# Substitutions in a minibinder for a Hymenoscyphus TUDOR domain protein

The target is the hypervirulence associated protein TUDOR domain-containing protein from Hymenoscyphus, or possibly one domain of it.

Target sequence: MTRDEHQRKVEENEEERGGTVKKGEPSRFKPGATVYFDPGGNSALEGPYLISTVPSAKNYVLCDPTDHSVIKNGEVIRESKLVKG

Starting binder sequence: SQQKIEQLIDQLQQNFEQIAQLAQQAGGEEEDDDVQWLKDNNFQLGKIRSSDEMRKGMSPQKLQNLQKYLENLIKAAEEIIEKLKKKLKKLQQ

The site combines target strand residues G32, A33, T34, L50 to T53 and C63 with loop residues K30, P31 and T66 to S69. The 93-residue binder meets it with helices 2 and 4. All structures and binding effects here are computed, and only experiments could confirm them.

Each round changes binder residues in the reference, which is the best design so far and initially the starting binder.

## Round 1: G28→L

Q: G28, in a binder loop, has no steady target contact. Does G28→L give better predicted affinity?

A: Yes, better predicted affinity, and this becomes the reference. L28 makes no lasting contact either, so the contacts do not explain the gain. Replacing glycine may restrain the loop.

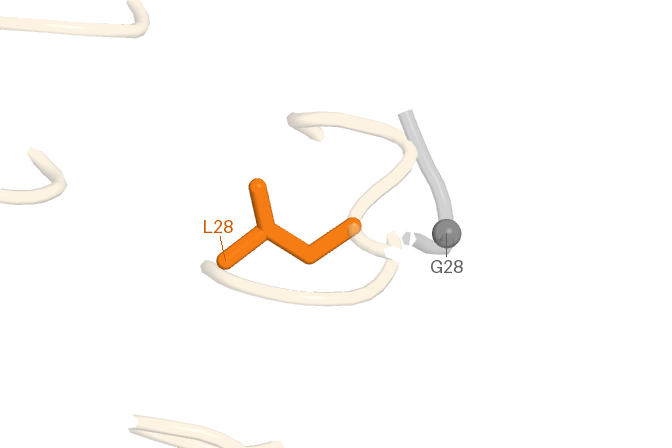
G28→L, with no target residue close enough to draw; close-ups show old side chains in gray, new ones in orange and target residues in blue. These views use one predicted model apiece and draw its polar contacts as dashes; only those that persist from model to model count as bonds in the text.

## Round 2: Y69→A and K90→Y

Q: On helix 4, Y69 rests against target G32, L50, C63 and H68, while K90 is outside the interface. What do Y69→A and K90→Y do to predicted binding?

A: Decline. It is large, and the reference stays. The variant cannot be placed reliably on the target. Losing the broad aromatic surface is the likely cause, though neither substitution is isolated.

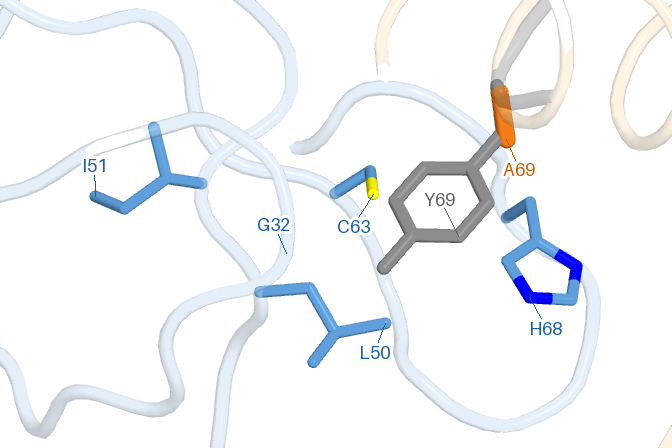
Y69→A overlaid on the earlier pose, with target G32, L50, I51, C63 and H68.

## Round 3: L66→F, A76→L and K90→L

Q: Along helix 4, L66 touches target H68, A76 touches target P31, and K90 has no partner. Are L66→F, A76→L and K90→L bad news?

A: Yes, predicted binding suffers greatly, and all are dropped. No dependable binding arrangement emerges. Bulkier side chains at 66 or 76 may crowd the target's loops.

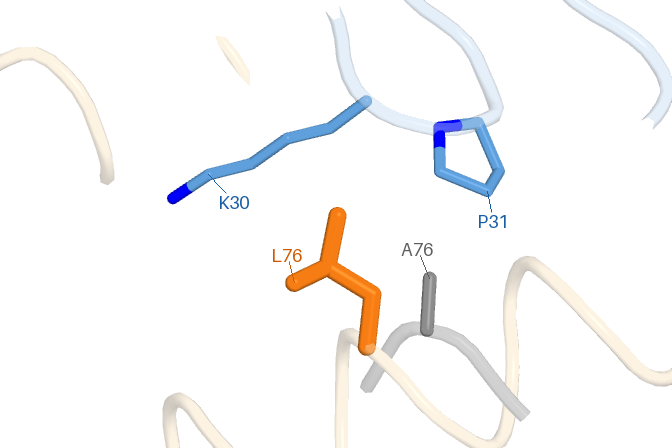
A76→L beside target K30 and P31.

## Round 4: K90→Q

Q: K90 sits near the end of helix 4, off the interface. Is K90→Q a gain or a loss for predicted binding?

A: Neither one, so the reference keeps lysine. Q90 also stays out of contact. This tolerance hints that the interface substitutions drove the losses in rounds 2 and 3.

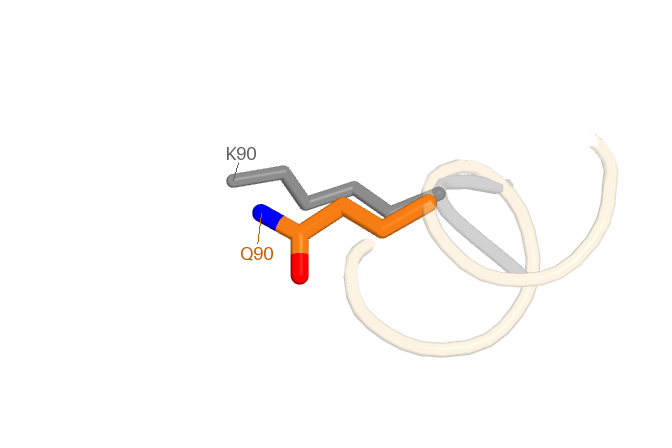
K90→Q, with no target residue within drawing range.

## Round 5: E17→D and Q44→K

Q: Neither E17 on helix 1 nor Q44 on helix 2 touches the target consistently. Do E17→D and Q44→K improve affinity?

A: Yes, modelled affinity is better, and both enter the reference. The binder shifts, and K44 hydrogen bonds to target T34 and the backbone of target G32, while D17 has no partner. Lysine's long reach and donor amino group plausibly explain the gain, though the pair is tested together.

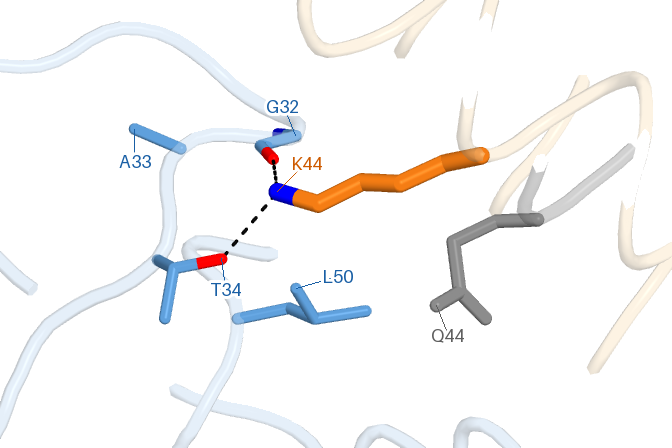
Q44→K with target G32, A33, T34 and L50.

## Round 6: L28→Q, K44→Q and M54→F

Q: K44 bonds to target G32 and T34, whereas loop residue L28 and M54 on helix 3 lack steady contacts. What verdict describes predicted binding after L28→Q, K44→Q and M54→F?

A: Decline. The reference stands. None of the new residues engages the target, the binder moves, and its N72 loses a hydrogen bond to target S52. The missing bonds at 44 and 72 probably contribute, but no single substitution can be blamed.

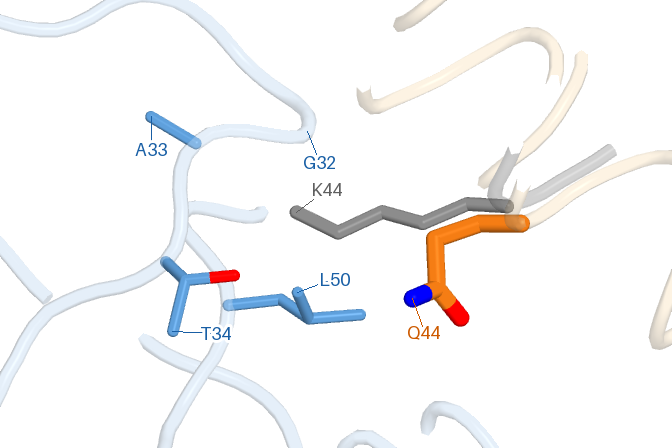
K44→Q with target G32, A33, T34 and L50.

## Round 7: Y69→S, L73→V and L91→E

Q: On helix 4, Y69 covers target G32, L50, C63 and H68, L73 leans on target P31, and L91 has no partner. Do Y69→S, L73→V and L91→E spell trouble?

A: Yes, computed binding falls sharply, and none is kept. S69 reaches only target H68, and V73 just grazes target P31 and G32. In the shifted pose, binder D40 hydrogen bonds to target T34, while binder N72 meets target P31 but loses a bond to S52. The new contacts apparently cannot replace the lost nonpolar packing.

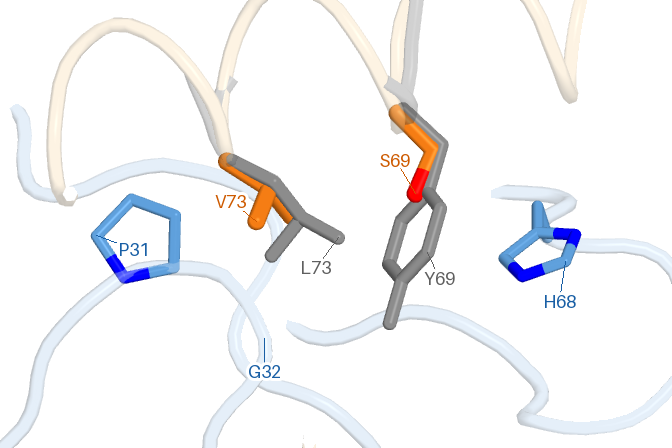
Y69→S and L73→V with target P31, G32 and H68.

## Round 8: L28→Q

Q: Loop residue L28 has no regular target partner. Is L28→Q alone a gain or a loss?

A: A predicted loss, so leucine stays. The pose shifts, although Q28 forms no steady contact either. Leucine may favor a loop shape that glycine and glutamine do not. This substitution could also account for some of the decline in round 6.

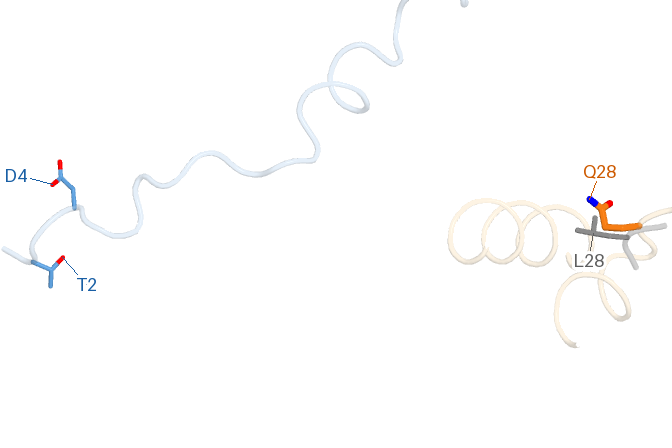
L28→Q with target T2 and D4.

## Round 9: E29→D and Y69→E

Q: Loop residue E29 is off the interface, while Y69 lies against target G32, L50, C63 and H68. Do E29→D and Y69→E give better affinity?

A: No, far poorer predicted affinity, and both are discarded. The variant finds no convincing pose. A charged carboxylate is costly to bury, so glutamate on this largely nonpolar patch is the likelier culprit.

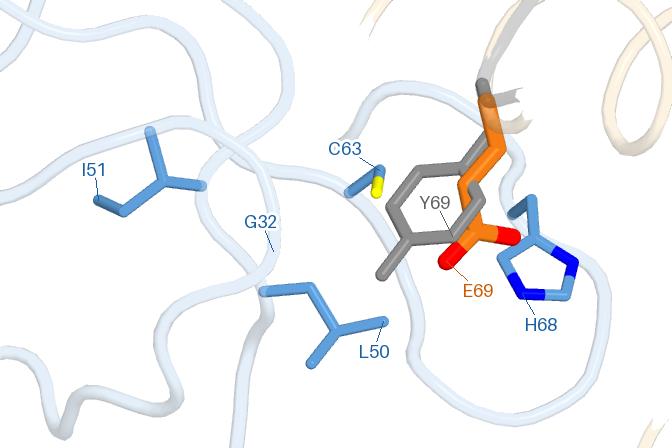
Y69→E overlaid on the earlier pose, with target G32, L50, I51, C63 and H68.

## Round 10: I9→L, K68→Q and K75→Q

Q: I9 on helix 1 and K68 and K75 on helix 4 all lack steady target contacts. What do I9→L, K68→Q and K75→Q do to predicted binding?

A: Improvement. All three join the reference, though no new contacts explain the result. Less positive charge on helix 4 might ease its approach to target K30.

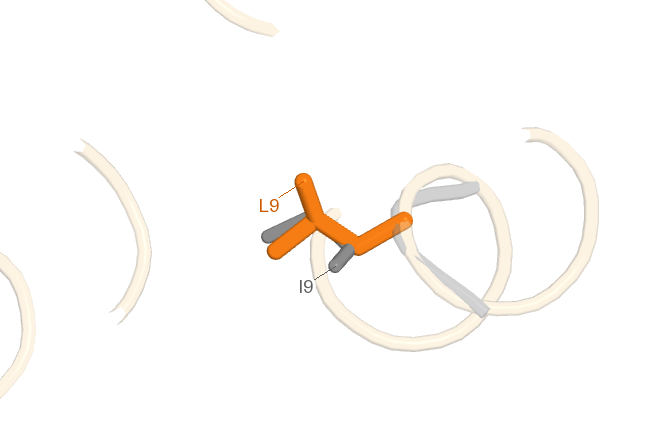
I9→L, with no target residue near enough to show.

## Round 11: Y69→W

Q: Y69 nestles among target G32, L50, C63 and H68. Is Y69→W bad news?

A: Yes, predicted binding suffers, and tyrosine stays. W69 retains target G32, L50 and H68 but loses C63, while binder K44 picks up target L50. The larger ring seems to fit this patch less well.

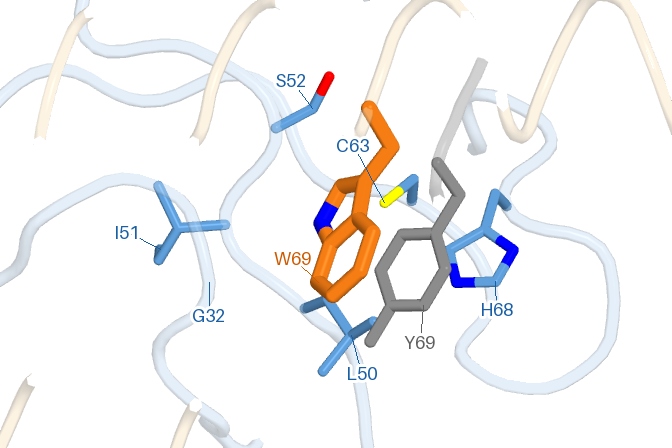
Y69→W among target G32, L50, I51, S52, C63 and H68.

## Round 12: K62→N, L73→N and I80→T

Q: Helix 4 residues K62, L73 and I80 contact target D67, P31 and K30, respectively. Are K62→N, L73→N and I80→T a gain or a loss?

A: A large predicted loss, leaving the reference unchanged. The binder's placement becomes uncertain. Polar replacements probably weaken packing against the proline ring and the lysine's carbon chain, and removing a positive charge near target D67 may add to the cost.

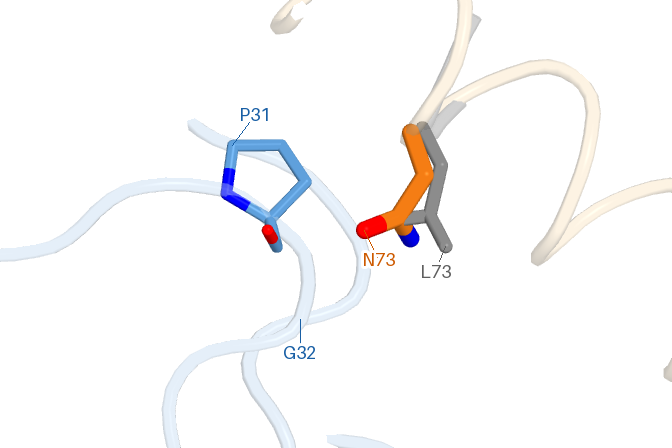
L73→N beside target P31 and G32.

## Round 13: Y69→H

Q: Y69 spans target G32, L50, C63 and H68. Does Y69→H give better affinity than the reference has?

A: No, poorer computed affinity, so it is set aside. H69 touches only target L50 and H68, and binder L66 loses its contact with H68. The smaller, more polar ring appears to underfill the patch.

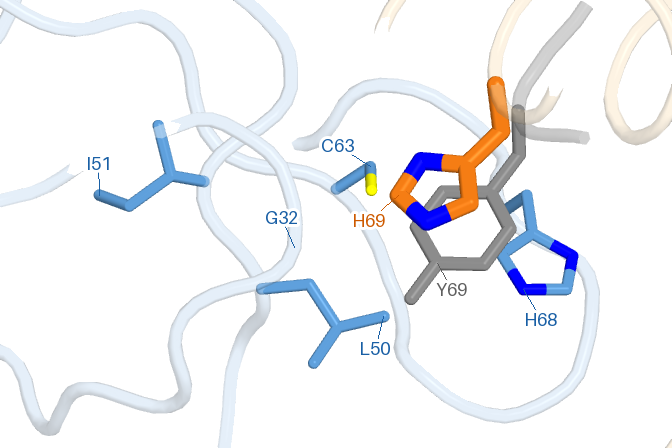
Y69→H among target G32, L50, I51, C63 and H68.

## Round 14: L9→I, D17→E and E29→S

Q: L9 and D17 on helix 1 and loop residue E29 lie outside the interface. Which word sums up the predicted binding effect of L9→I, D17→E and E29→S?

A: None. The reference is retained, and the new residues also lack contacts. Positions 9 and 17 revert without evident cost, which points to Q44→K in round 5 and one or both glutamines in round 10, unless E29→S masks a loss.

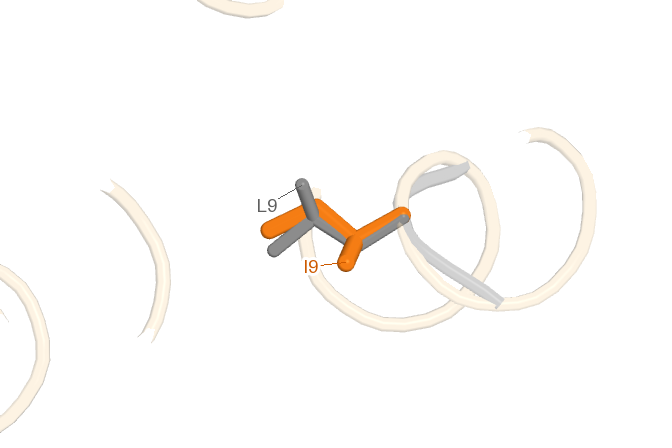
L9→I, with no target residue close enough to appear.

## Round 15: L66→Y and I80→R

Q: L66 sits against target H68, and I80 against target K30. Are L66→Y and I80→R bad news?

A: Yes, modelled binding suffers badly, and neither is kept. Both positions keep their partners, and binder N72 adds contact with target T53, but R80 puts a positive charge beside target K30. Repulsion is a likely cause, though the bulkier Y66 may share the blame.

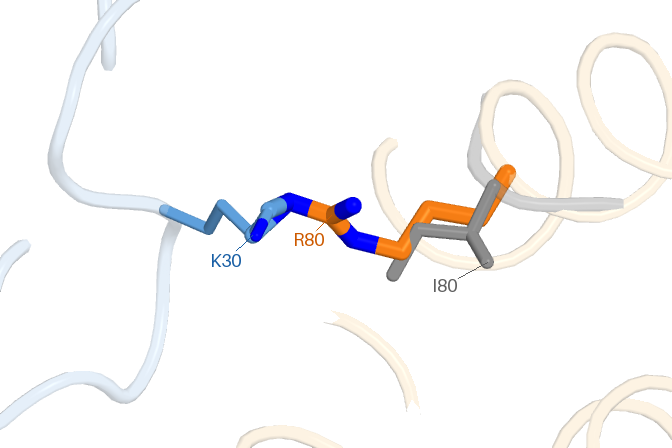
I80→R beside target K30.

## Round 16: K44→I

Q: K44 hydrogen bonds to target T34 and the backbone of G32. Would K44→I be a gain or a loss?

A: A large predicted loss, so lysine stays. I44 makes no lasting contact, and binder Y69 loses touch with target G32. Isoleucine's side chain cannot hydrogen bond, supporting the idea that lysine anchors this edge of the site.

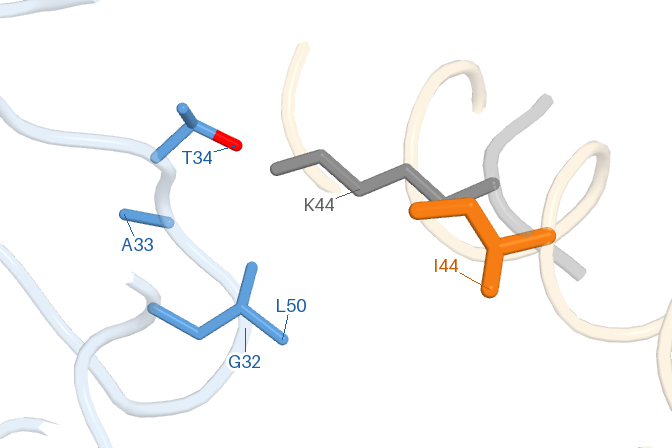
K44→I with target G32, A33, T34 and L50.

## Round 17: L73→A

Q: L73 presses against target P31. Does L73→A improve affinity?

A: No, predicted affinity is far poorer, and the reference holds. No reliable pose is found. Alanine is nonpolar and suits helices, but is probably too short to cover the proline ring.

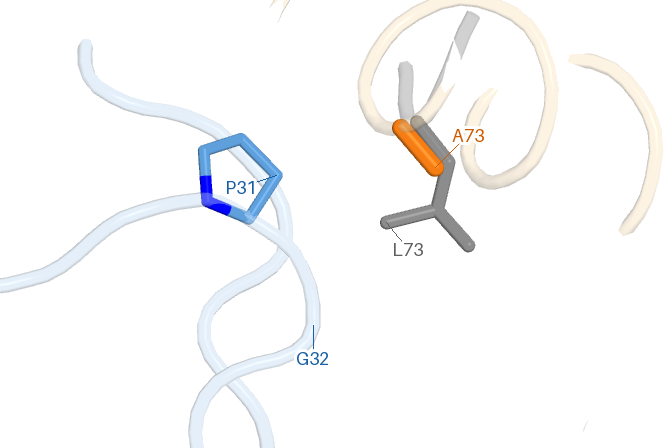
L73→A beside target P31 and G32.

## Round 18: L73→K

Q: L73 offers target P31 a branched, nonpolar surface. What does L73→K do to predicted binding?

A: Decline. The drop is large, and leucine stays. The variant has no well-defined placement. Lysine has length, but it lacks leucine's shape and would probably bury a charge.

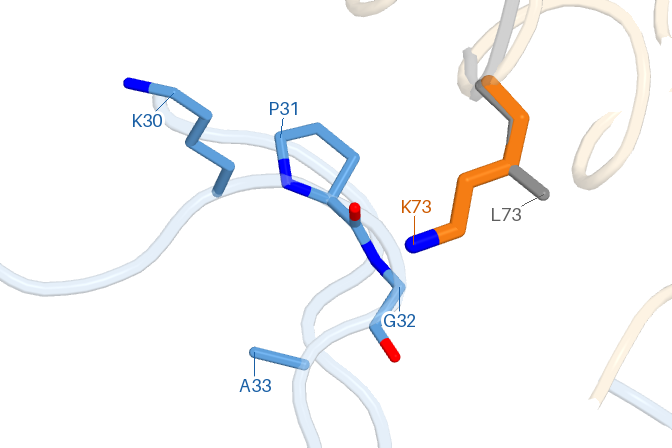
L73→K overlaid on the earlier pose, with target K30, P31, G32 and A33.

## The final design

The best design is the reference from round 10, carrying I9→L, E17→D, G28→L, Q44→K, K68→Q and K75→Q. It is predicted to bind far better than the start, with a confidently modelled interface.

Final sequence: SQQKIEQLLDQLQQNFDQIAQLAQQAGLEEEDDDVQWLKDNNFKLGKIRSSDEMRKGMSPQKLQNLQQYLENLIQAAEEIIEKLKKKLKKLQQ

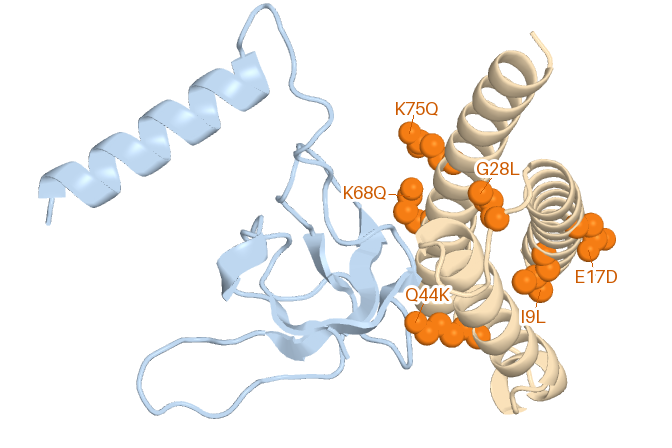
The final complex, with the target in pale blue, the binder in pale orange and side chains that differ from the start as orange spheres.

## What this target wants from a binder

The predictions favor closely fitted packing along binder helix 4. Tyrosine suits position 69, against target G32, L50, C63 and H68, better than tryptophan or histidine does. Leucine suits position 73, over target P31. On helix 2, they favor lysine at 44, donating hydrogen bonds to target G32 and T34.

Around these, binder W37 and N41 meet the target's K30 to G32 stretch, binder K62 and N65 meet its D67 to S69 loop, and binder N72 hydrogen bonds to target S52. Binder L66, a small A76 and a nonpolar I80 look worth keeping, though they are changed only in combinations. Away from steady contacts, the predictions favor binder L28 and probably glutamine at 68, 75 or both.

The modelled results argue against shrinking or charging binder positions 69 and 73, removing the donor at 44 and, less certainly, adding bulk at 66 or 76 or placing a positive charge beside target K30.